User: The target is a Trm112 family protein from a Verrucomicrobiota bacterium: MEETLLELLCAPLSHAALRMASSTELRQINSRIQQRLIRNRDGSILDIELDGSLLCESEKTCYPIRDGLPVLVPGEAFDWPLTS
The starting nanobody, numbered sequentially along its chain, is: QVQLVESGGGSVQAGGSLRLSCAASGKDVNPAFYGWFRQAPGKEREGVAALLTIGRIPYYADSVKGRFTVSLDNAKNTVYLQMNSLKPEDTALYYCAATTRIPSSWSSPSKYDYWGQGTQVTVSA

Here is the predicted structure of the unmutated complex.
């Protein structure tokens, strides 16, 4: 039986596929967080570095991973890449 | 870009134990999933175990559940497969695999982007 957490690990509104941000991508994201350049969909400016991030390529968004947990909440999403 | 190298294979009598290791190296090594697969002669490659790196959630084939344990050492980028209570039917070439995508199935080889060359496990009666 493999009805799994895997079916739930998708973008919360579009249900689009996700992938893990690479080490390089995560470093770039965290650099911009340190510069207070990332605003999430709730309007908050991120100021704490992430442990990881799940990228939705079709939405061009990221969802944070905090303390090893994915935060698949629409308001927590942020645009990535910022320059496309 | 990601290189996977298995080790720890060998020969053992039924009831014995082996621990396989898979060291991941290369640039931007951050998989979402590690998988262990095996292939016996004349058979298709089958999923044995996998680990979702988010939350360290393991998956096992029914044939190995309770006997095999998958684990990850983040500091070394190394995934392990502890194989206990080995049976002759466990004889196969064992492969390590990885992917950065969140797959829809842990056990489908087509969902994994990176593969090792395999390590032989032989279990004699």
């Amino acid at each position: 039986m493999e009805e799994t957490l895997l079916e739930l690990l998708c973008a919360p509104l579009s249900h689009a596929a996700l992938r893990m941000a690479s080490s390089t991508e995560l470093r770039q994201i965290n650099s911009r967080i340190q510069q207070r350049l990332i605003r999430n969909r709730d309007g908050s400016i991120l100021d704490i570095e992430l442990d990881g991030s799940l990228l939705c390529e079709s939405e061009k968004t990221c969802y944070p991973i905090r303390d090893g947990l994915p935060v698949l909440v629409p308001g927590e999403a942020f645009d990535w890449p910022l320059t496309s | 870009q990601v290189q996977l190298v298995e080790s720890g294979g060998g020969s053992v009598q039924a009831g014995g134990s082996l621990r396989l290791s898979c060291a991941a190296s290369g640039k931007d090594v951050n998989p979402a999933f590690y998988g262990w697969f095996r292939q016996a002669p004349g058979k298709e490659r089958e999923g044995v175990a996998a680990l979702l790196t988010i939350g360290r959630i393991p998956y096992y084939a029914d044939s190995v559940k309770g006997r095999f344990t998958v684990s990850l050492d983040n500091a070394k980028n190394t995934v392990y497969l502890q194989m206990n209570s080995l049976k002759p039917e466990d004889t196969a070439l064992y492969y390590c695999a990885a992917t950065t995508r969140i797959p829809s199935s842990w056990s489908s080889p087509s969902k994994y982007d990176y593969w090792g060359q395999g390590t032989q496990v032989t279990v004699s009666a």
Where do they meet?

Advisor: The site combines helical target residues such as Leu5, Leu6 and Thr24, the loop from Ala17 to Ser22, and a hydrophobic patch of Met20, Leu54, Ile65 and Pro70. All structures and outcomes here are computed by a model, so they are plausible but untested by experiment.

User: What does I54L do in the binder's CDR2?

Advisor: Predicted affinity holds level. The binder's Ile54 rests against target Met20, Leu54, Ile65 and Pro70, while leucine keeps only Ile65. The contacts don't explain why that loss costs nothing. The starting design remains the running best.

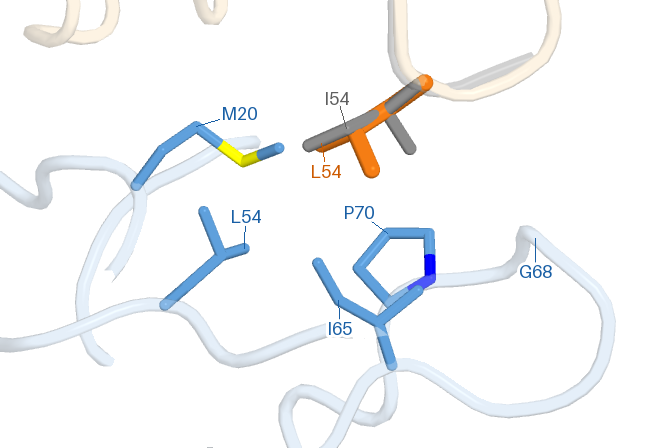
I54L beside target Met20, Leu54, Ile65 and Pro70, with the old side chain gray, the new one orange and target residues blue. Only one of the repeated predictions is pictured each time, with dashes for its possible hydrogen bonds; some don't hold up in repeat predictions, and the text doesn't count them.

User: And L52Y, in the same loop?

Advisor: Predicted affinity falls sharply. The binder's Leu52 touches target Leu9, but with tyrosine the model cannot place the nanobody reliably. The larger ring may not fit there, and Leu52 stays.

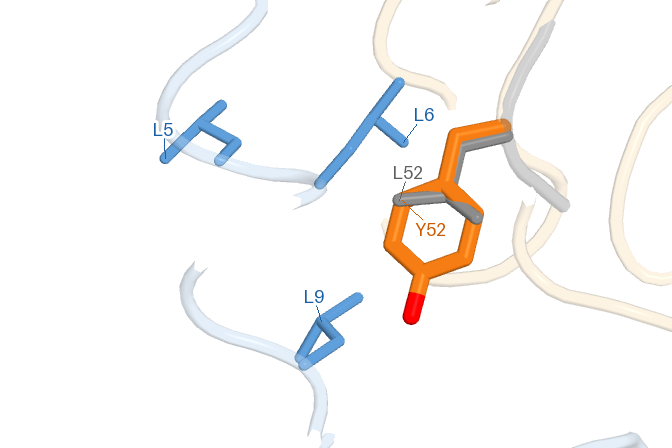
L52Y with target Leu5, Leu6 and Leu9.

User: What about Y59W, also in CDR2?

Advisor: This change raises predicted affinity. The binder's Tyr59 touches target Thr4, whereas tryptophan lies against Glu2, Leu5 and Leu6 and hydrogen-bonds to the Glu2 backbone. Its broader ring probably covers the helix's leucines better. Elsewhere, binder Val29 gains a backbone hydrogen bond to target Ser23, and binder Ile102 loses target Leu54. Trp59 joins the running best.

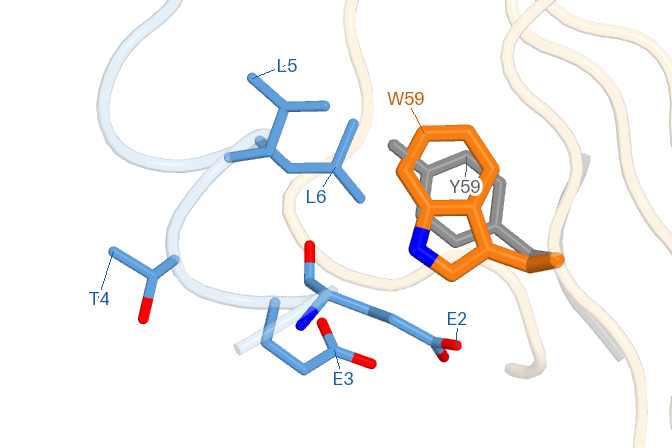
Y59W with target residues Glu2 through Leu6.

User: How do I102F and S105K fare together in CDR3?

Advisor: Predicted affinity falls. The binder's Ile102 contacts target Leu9 and Leu18 and shares a backbone hydrogen bond with Leu18. Phenylalanine adds target Arg19 and Leu54 but loses that bond, which may matter more. Binder position 105 only grazes target Glu3 and Leu6 as either residue. Neither change can be blamed alone, and both are dropped.

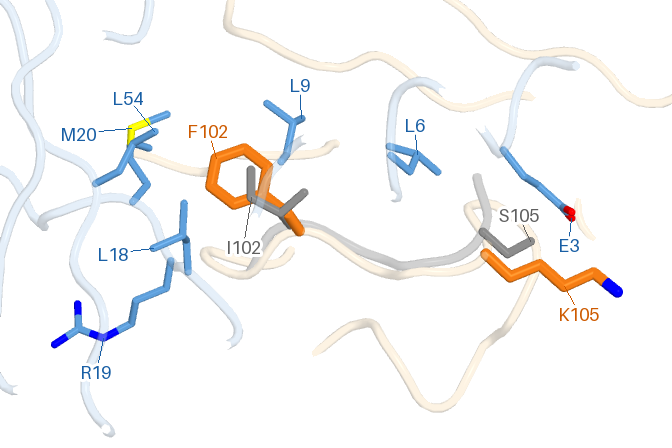
I102F and S105K with target Glu3, Leu6, Leu9, Leu18, Arg19 and Leu54.

User: What happens with R101W in CDR3?

Advisor: Predicted affinity rises sharply. The binder's Arg101 touches only target Arg19, another positive residue, while tryptophan spreads across Ala17, Leu18, Arg19 and Glu57. Burying more surface and removing a like-charge pairing probably both help. Binder Ile102 trades its side-chain contact with target Leu18 for Leu54, and binder Leu52 loses target Leu9. The running best now carries Trp59 and Trp101.

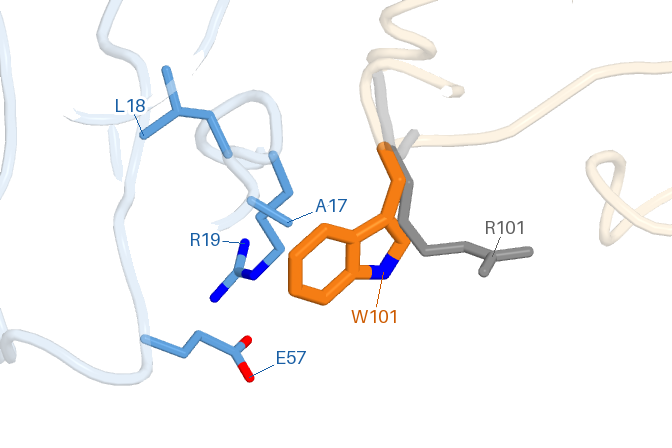
R101W with target Ala17, Leu18, Arg19 and Glu57.

User: Suppose the next step combines W101I and I102S.

Advisor: There is a steep fall in predicted affinity, and the model finds no dependable binding arrangement. The pair removes the binder's broad ring over target Ala17 to Arg19 and its hydrophobic contact with target Leu9 and Leu54. Either loss could be responsible, and neither change is kept.

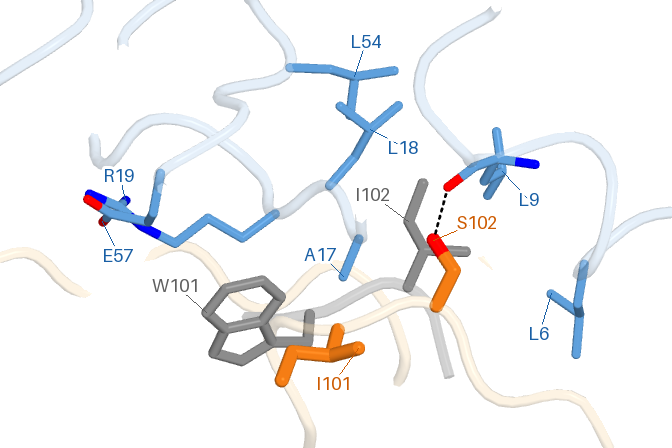
W101I and I102S with target Leu9, Ala17, Leu18, Arg19, Leu54 and Glu57.

User: And W101E by itself?

Advisor: Predicted affinity falls. Of the target residues under the binder's Trp101, glutamate reaches only Ala17, although binder Leu52 regains target Leu9. Glutamate makes no salt bridge with target Arg19, so coverage seems to matter more here than an opposite charge. Trp101 stays.

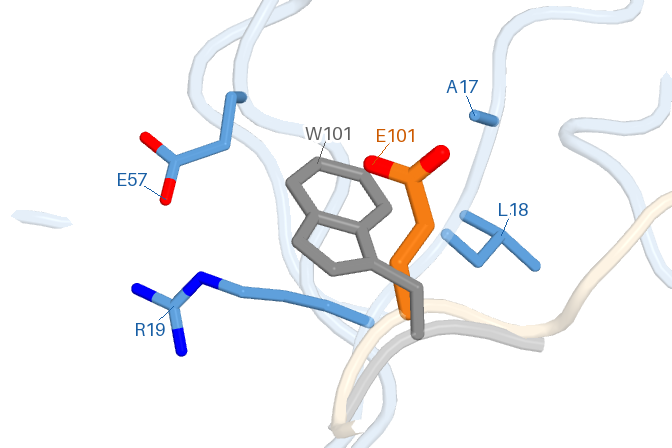
W101E with target Ala17, Leu18, Arg19 and Glu57.

User: What does I102Y do?

Advisor: It brings a large fall in predicted affinity, leaving the nanobody's placement uncertain. The binder's Ile102 sits against target Leu9 and Leu54 while bonding to the Leu18 backbone. A bulky ring with a hydroxyl may suit that hydrophobic spot poorly, so isoleucine remains.

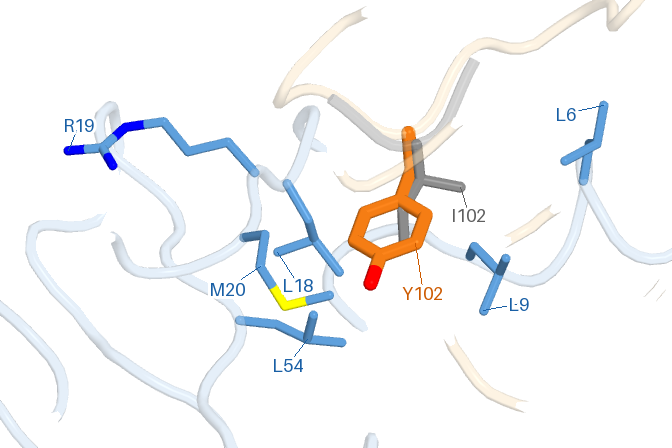
I102Y with target Leu9, Leu18, Arg19 and Leu54.

User: Back in CDR2, what about I54V?

Advisor: Predicted affinity is essentially unchanged. The shorter valine loses target Leu54 but keeps Met20, Ile65 and Pro70, apparently covering enough of the patch. The running best retains Ile54.

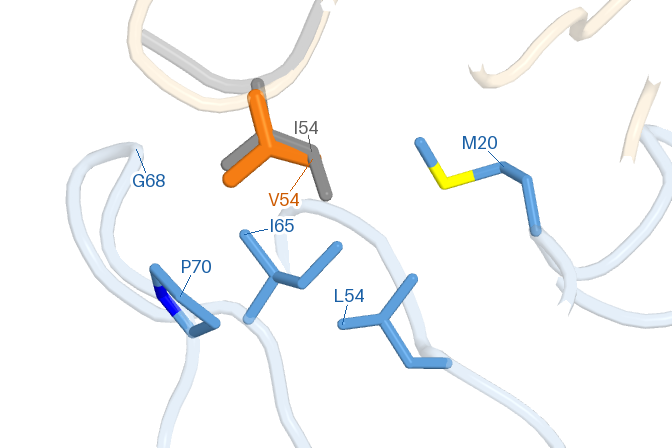
I54V with target Met20, Leu54, Ile65 and Pro70.

User: How does F33L in CDR1 turn out?

Advisor: It leaves predicted affinity about where it was. The binder's Phe33 touches target Leu6, while leucine makes no lasting contact, and binder Ala32 also loses target Met20. These contacts seem to contribute little. The change is not adopted.

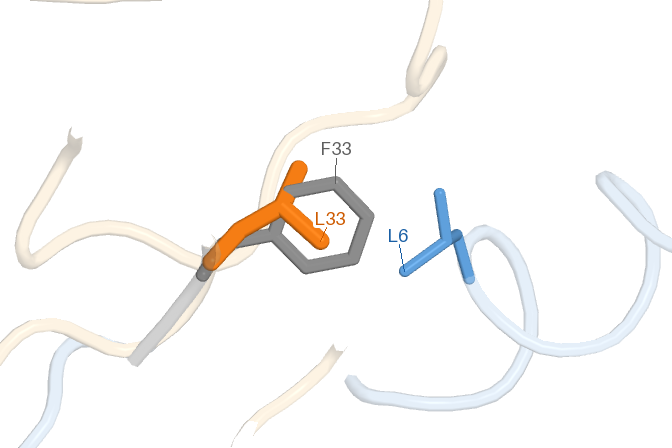
F33L with target Leu6.

User: What if D28K in CDR1 comes with I54W?

Advisor: Predicted affinity falls a long way, and no trustworthy complex emerges. The binder's Asp28 touches target Ser22 and hydrogen-bonds to the side chain and backbone of Thr24, and lysine cannot accept such bonds. Tryptophan may also crowd the target's Met20 patch, where binder Ile54 fits. The effects cannot be separated, and both changes are discarded.

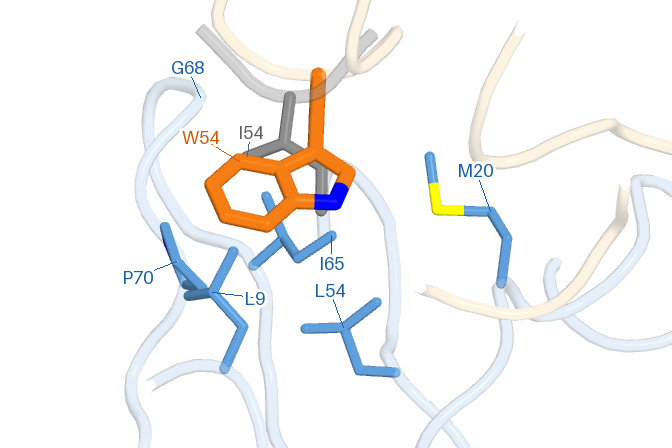
I54W, from the step that includes D28K, with target Met20, Leu54, Ile65 and Pro70.

User: And P103N in CDR3?

Advisor: Predicted affinity falls. Proline and asparagine both merely brush target Leu6, so the contacts don't explain it. The binder's Pro103 may steady the loop, and it stays.

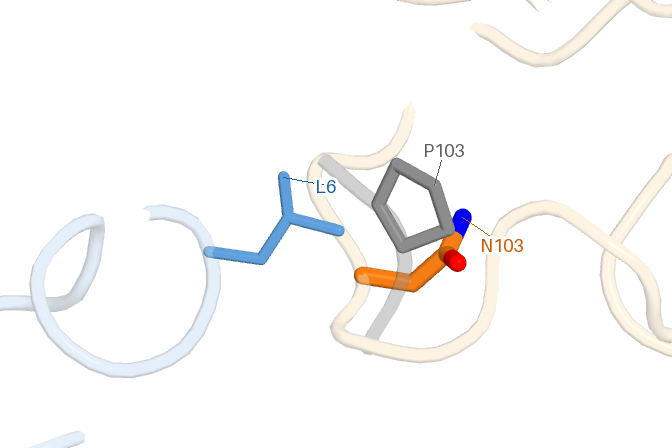
P103N with target Leu6.

User: What does W59V do?

Advisor: This step lowers predicted affinity. In the running best, Trp59 covers target Leu5 and Leu6, while valine only skims Glu2 and is probably too short to reach the leucines. Binder Ile102 regains side-chain contact with target Leu18, and binder Asn30 loses target Ser22. Trp59 is retained.

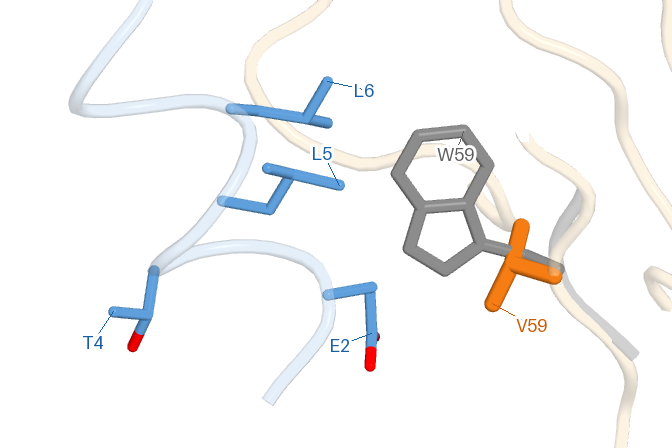
W59V with target Glu2, Thr4, Leu5 and Leu6.

User: How about D28N with I57Y in CDR2?

Advisor: Together they make predicted affinity fall. The binder's Asn28 keeps target Ser22 and the bond to the Thr24 side chain, but loses the Thr24 backbone bond. Binder Tyr57 touches target Leu5 just as isoleucine does, and binder Ile102 again picks up target Leu18. The missing bond is a possible cause, though neither change is isolated. Both are set aside.

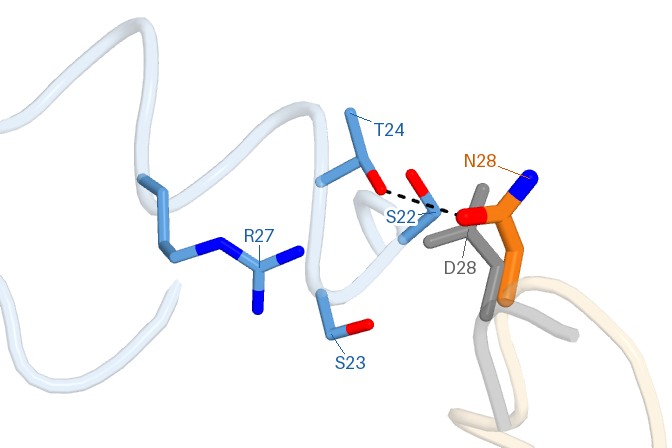
D28N, from the step that includes I57Y, with target Ser22, Ser23, Thr24 and Arg27.

User: And D28T with T53E in CDR2?

Advisor: Predicted affinity falls. The binder's Thr28 holds none of aspartate's contacts with target Ser22 and Thr24, while binder position 53 stays at the fringe of target Met20. Binder Trp106 gains a hydrogen bond to target Glu3. Losing Asp28 may outweigh that gain, but Glu53 could also contribute. The running best is unchanged.

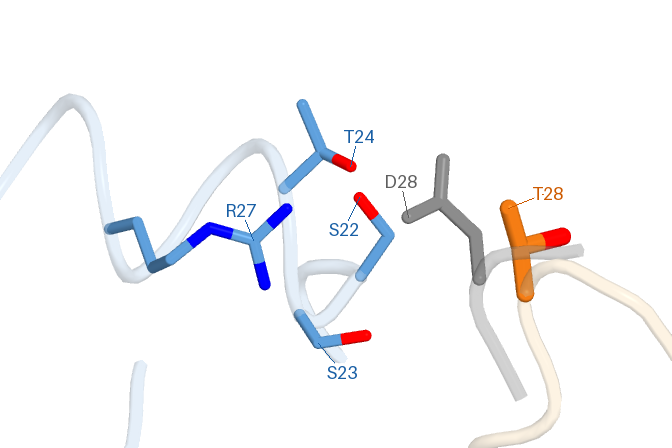
D28T, from the step that includes T53E, with target Ser22, Ser23, Thr24 and Arg27.

User: What comes of V29Q in CDR1 together with I54V?

Advisor: Predicted affinity rises. The binder's Gln29 loses valine's backbone bond to target Ser23 and hardly reaches Ser22. Its neighbors, however, exchange packing against Ser22 for hydrogen bonds: Asp28 to target Ser22 and the Ser23 backbone, and Asn30 to Ser23. Binder Val54 trades target Leu54 for Leu69, keeping Met20, Ile65 and Pro70. Since I54V alone is neutral, the gain probably comes from V29Q or the combination. Both enter the running best.

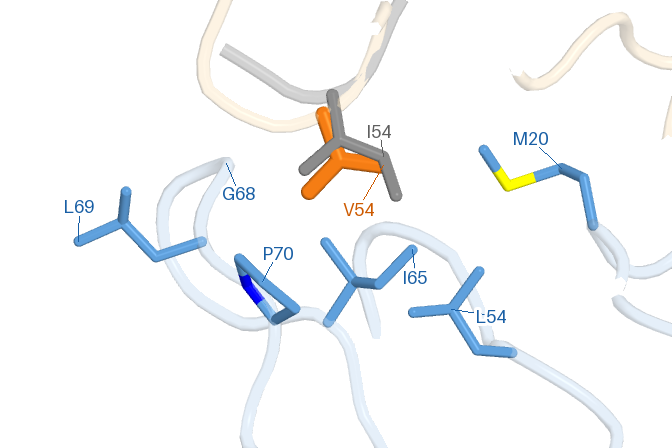
I54V, from the step that includes V29Q, with target Met20, Leu54, Ile65, Leu69 and Pro70.

User: Which design is best overall?

Advisor: The one carrying V29Q, I54V, Y59W and R101W, whose predicted affinity is far above the start's and whose interface is confidently modelled: QVQLVESGGGSVQAGGSLRLSCAASGKDQNPAFYGWFRQAPGKEREGVAALLTVGRIPWYADSVKGRFTVSLDNAKNTVYLQMNSLKPEDTALYYCAATTWIPSSWSSPSKYDYWGQGTQVTVSA

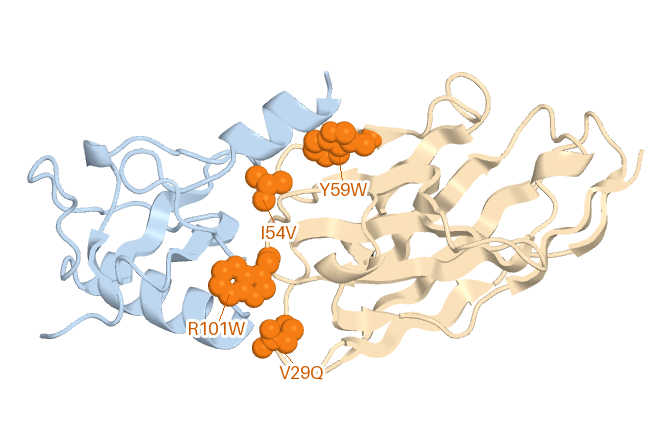
The final complex, with the target pale blue, the binder pale orange and side chains that differ from the start as orange spheres.

User: What does this target want from a binder?

Advisor: The predictions favor tryptophan at binder position 101, covering target Ala17 to Arg19 and Glu57, and at 59, against the helix bearing Glu2 and Leu6. They favor aliphatic side chains elsewhere: Ile102 against target Leu9 and Leu54, and valine, isoleucine or leucine at binder 54 on the Ile65 patch.

Hydrogen bonds complete the modelled interface. Binder Thr100 and Ile102 pair with the backbones of target Met20 and Leu18, while binder Asp28 and Asn30, with Gln29 between them, engage target Ala21 to Thr24.

The predictions argue against shrinking either tryptophan, placing tyrosine at binder 52 or 102, or replacing Pro103 with asparagine. Keeping Asp28 and avoiding a bulky ring at binder 54 also look prudent, though that evidence comes only from paired changes.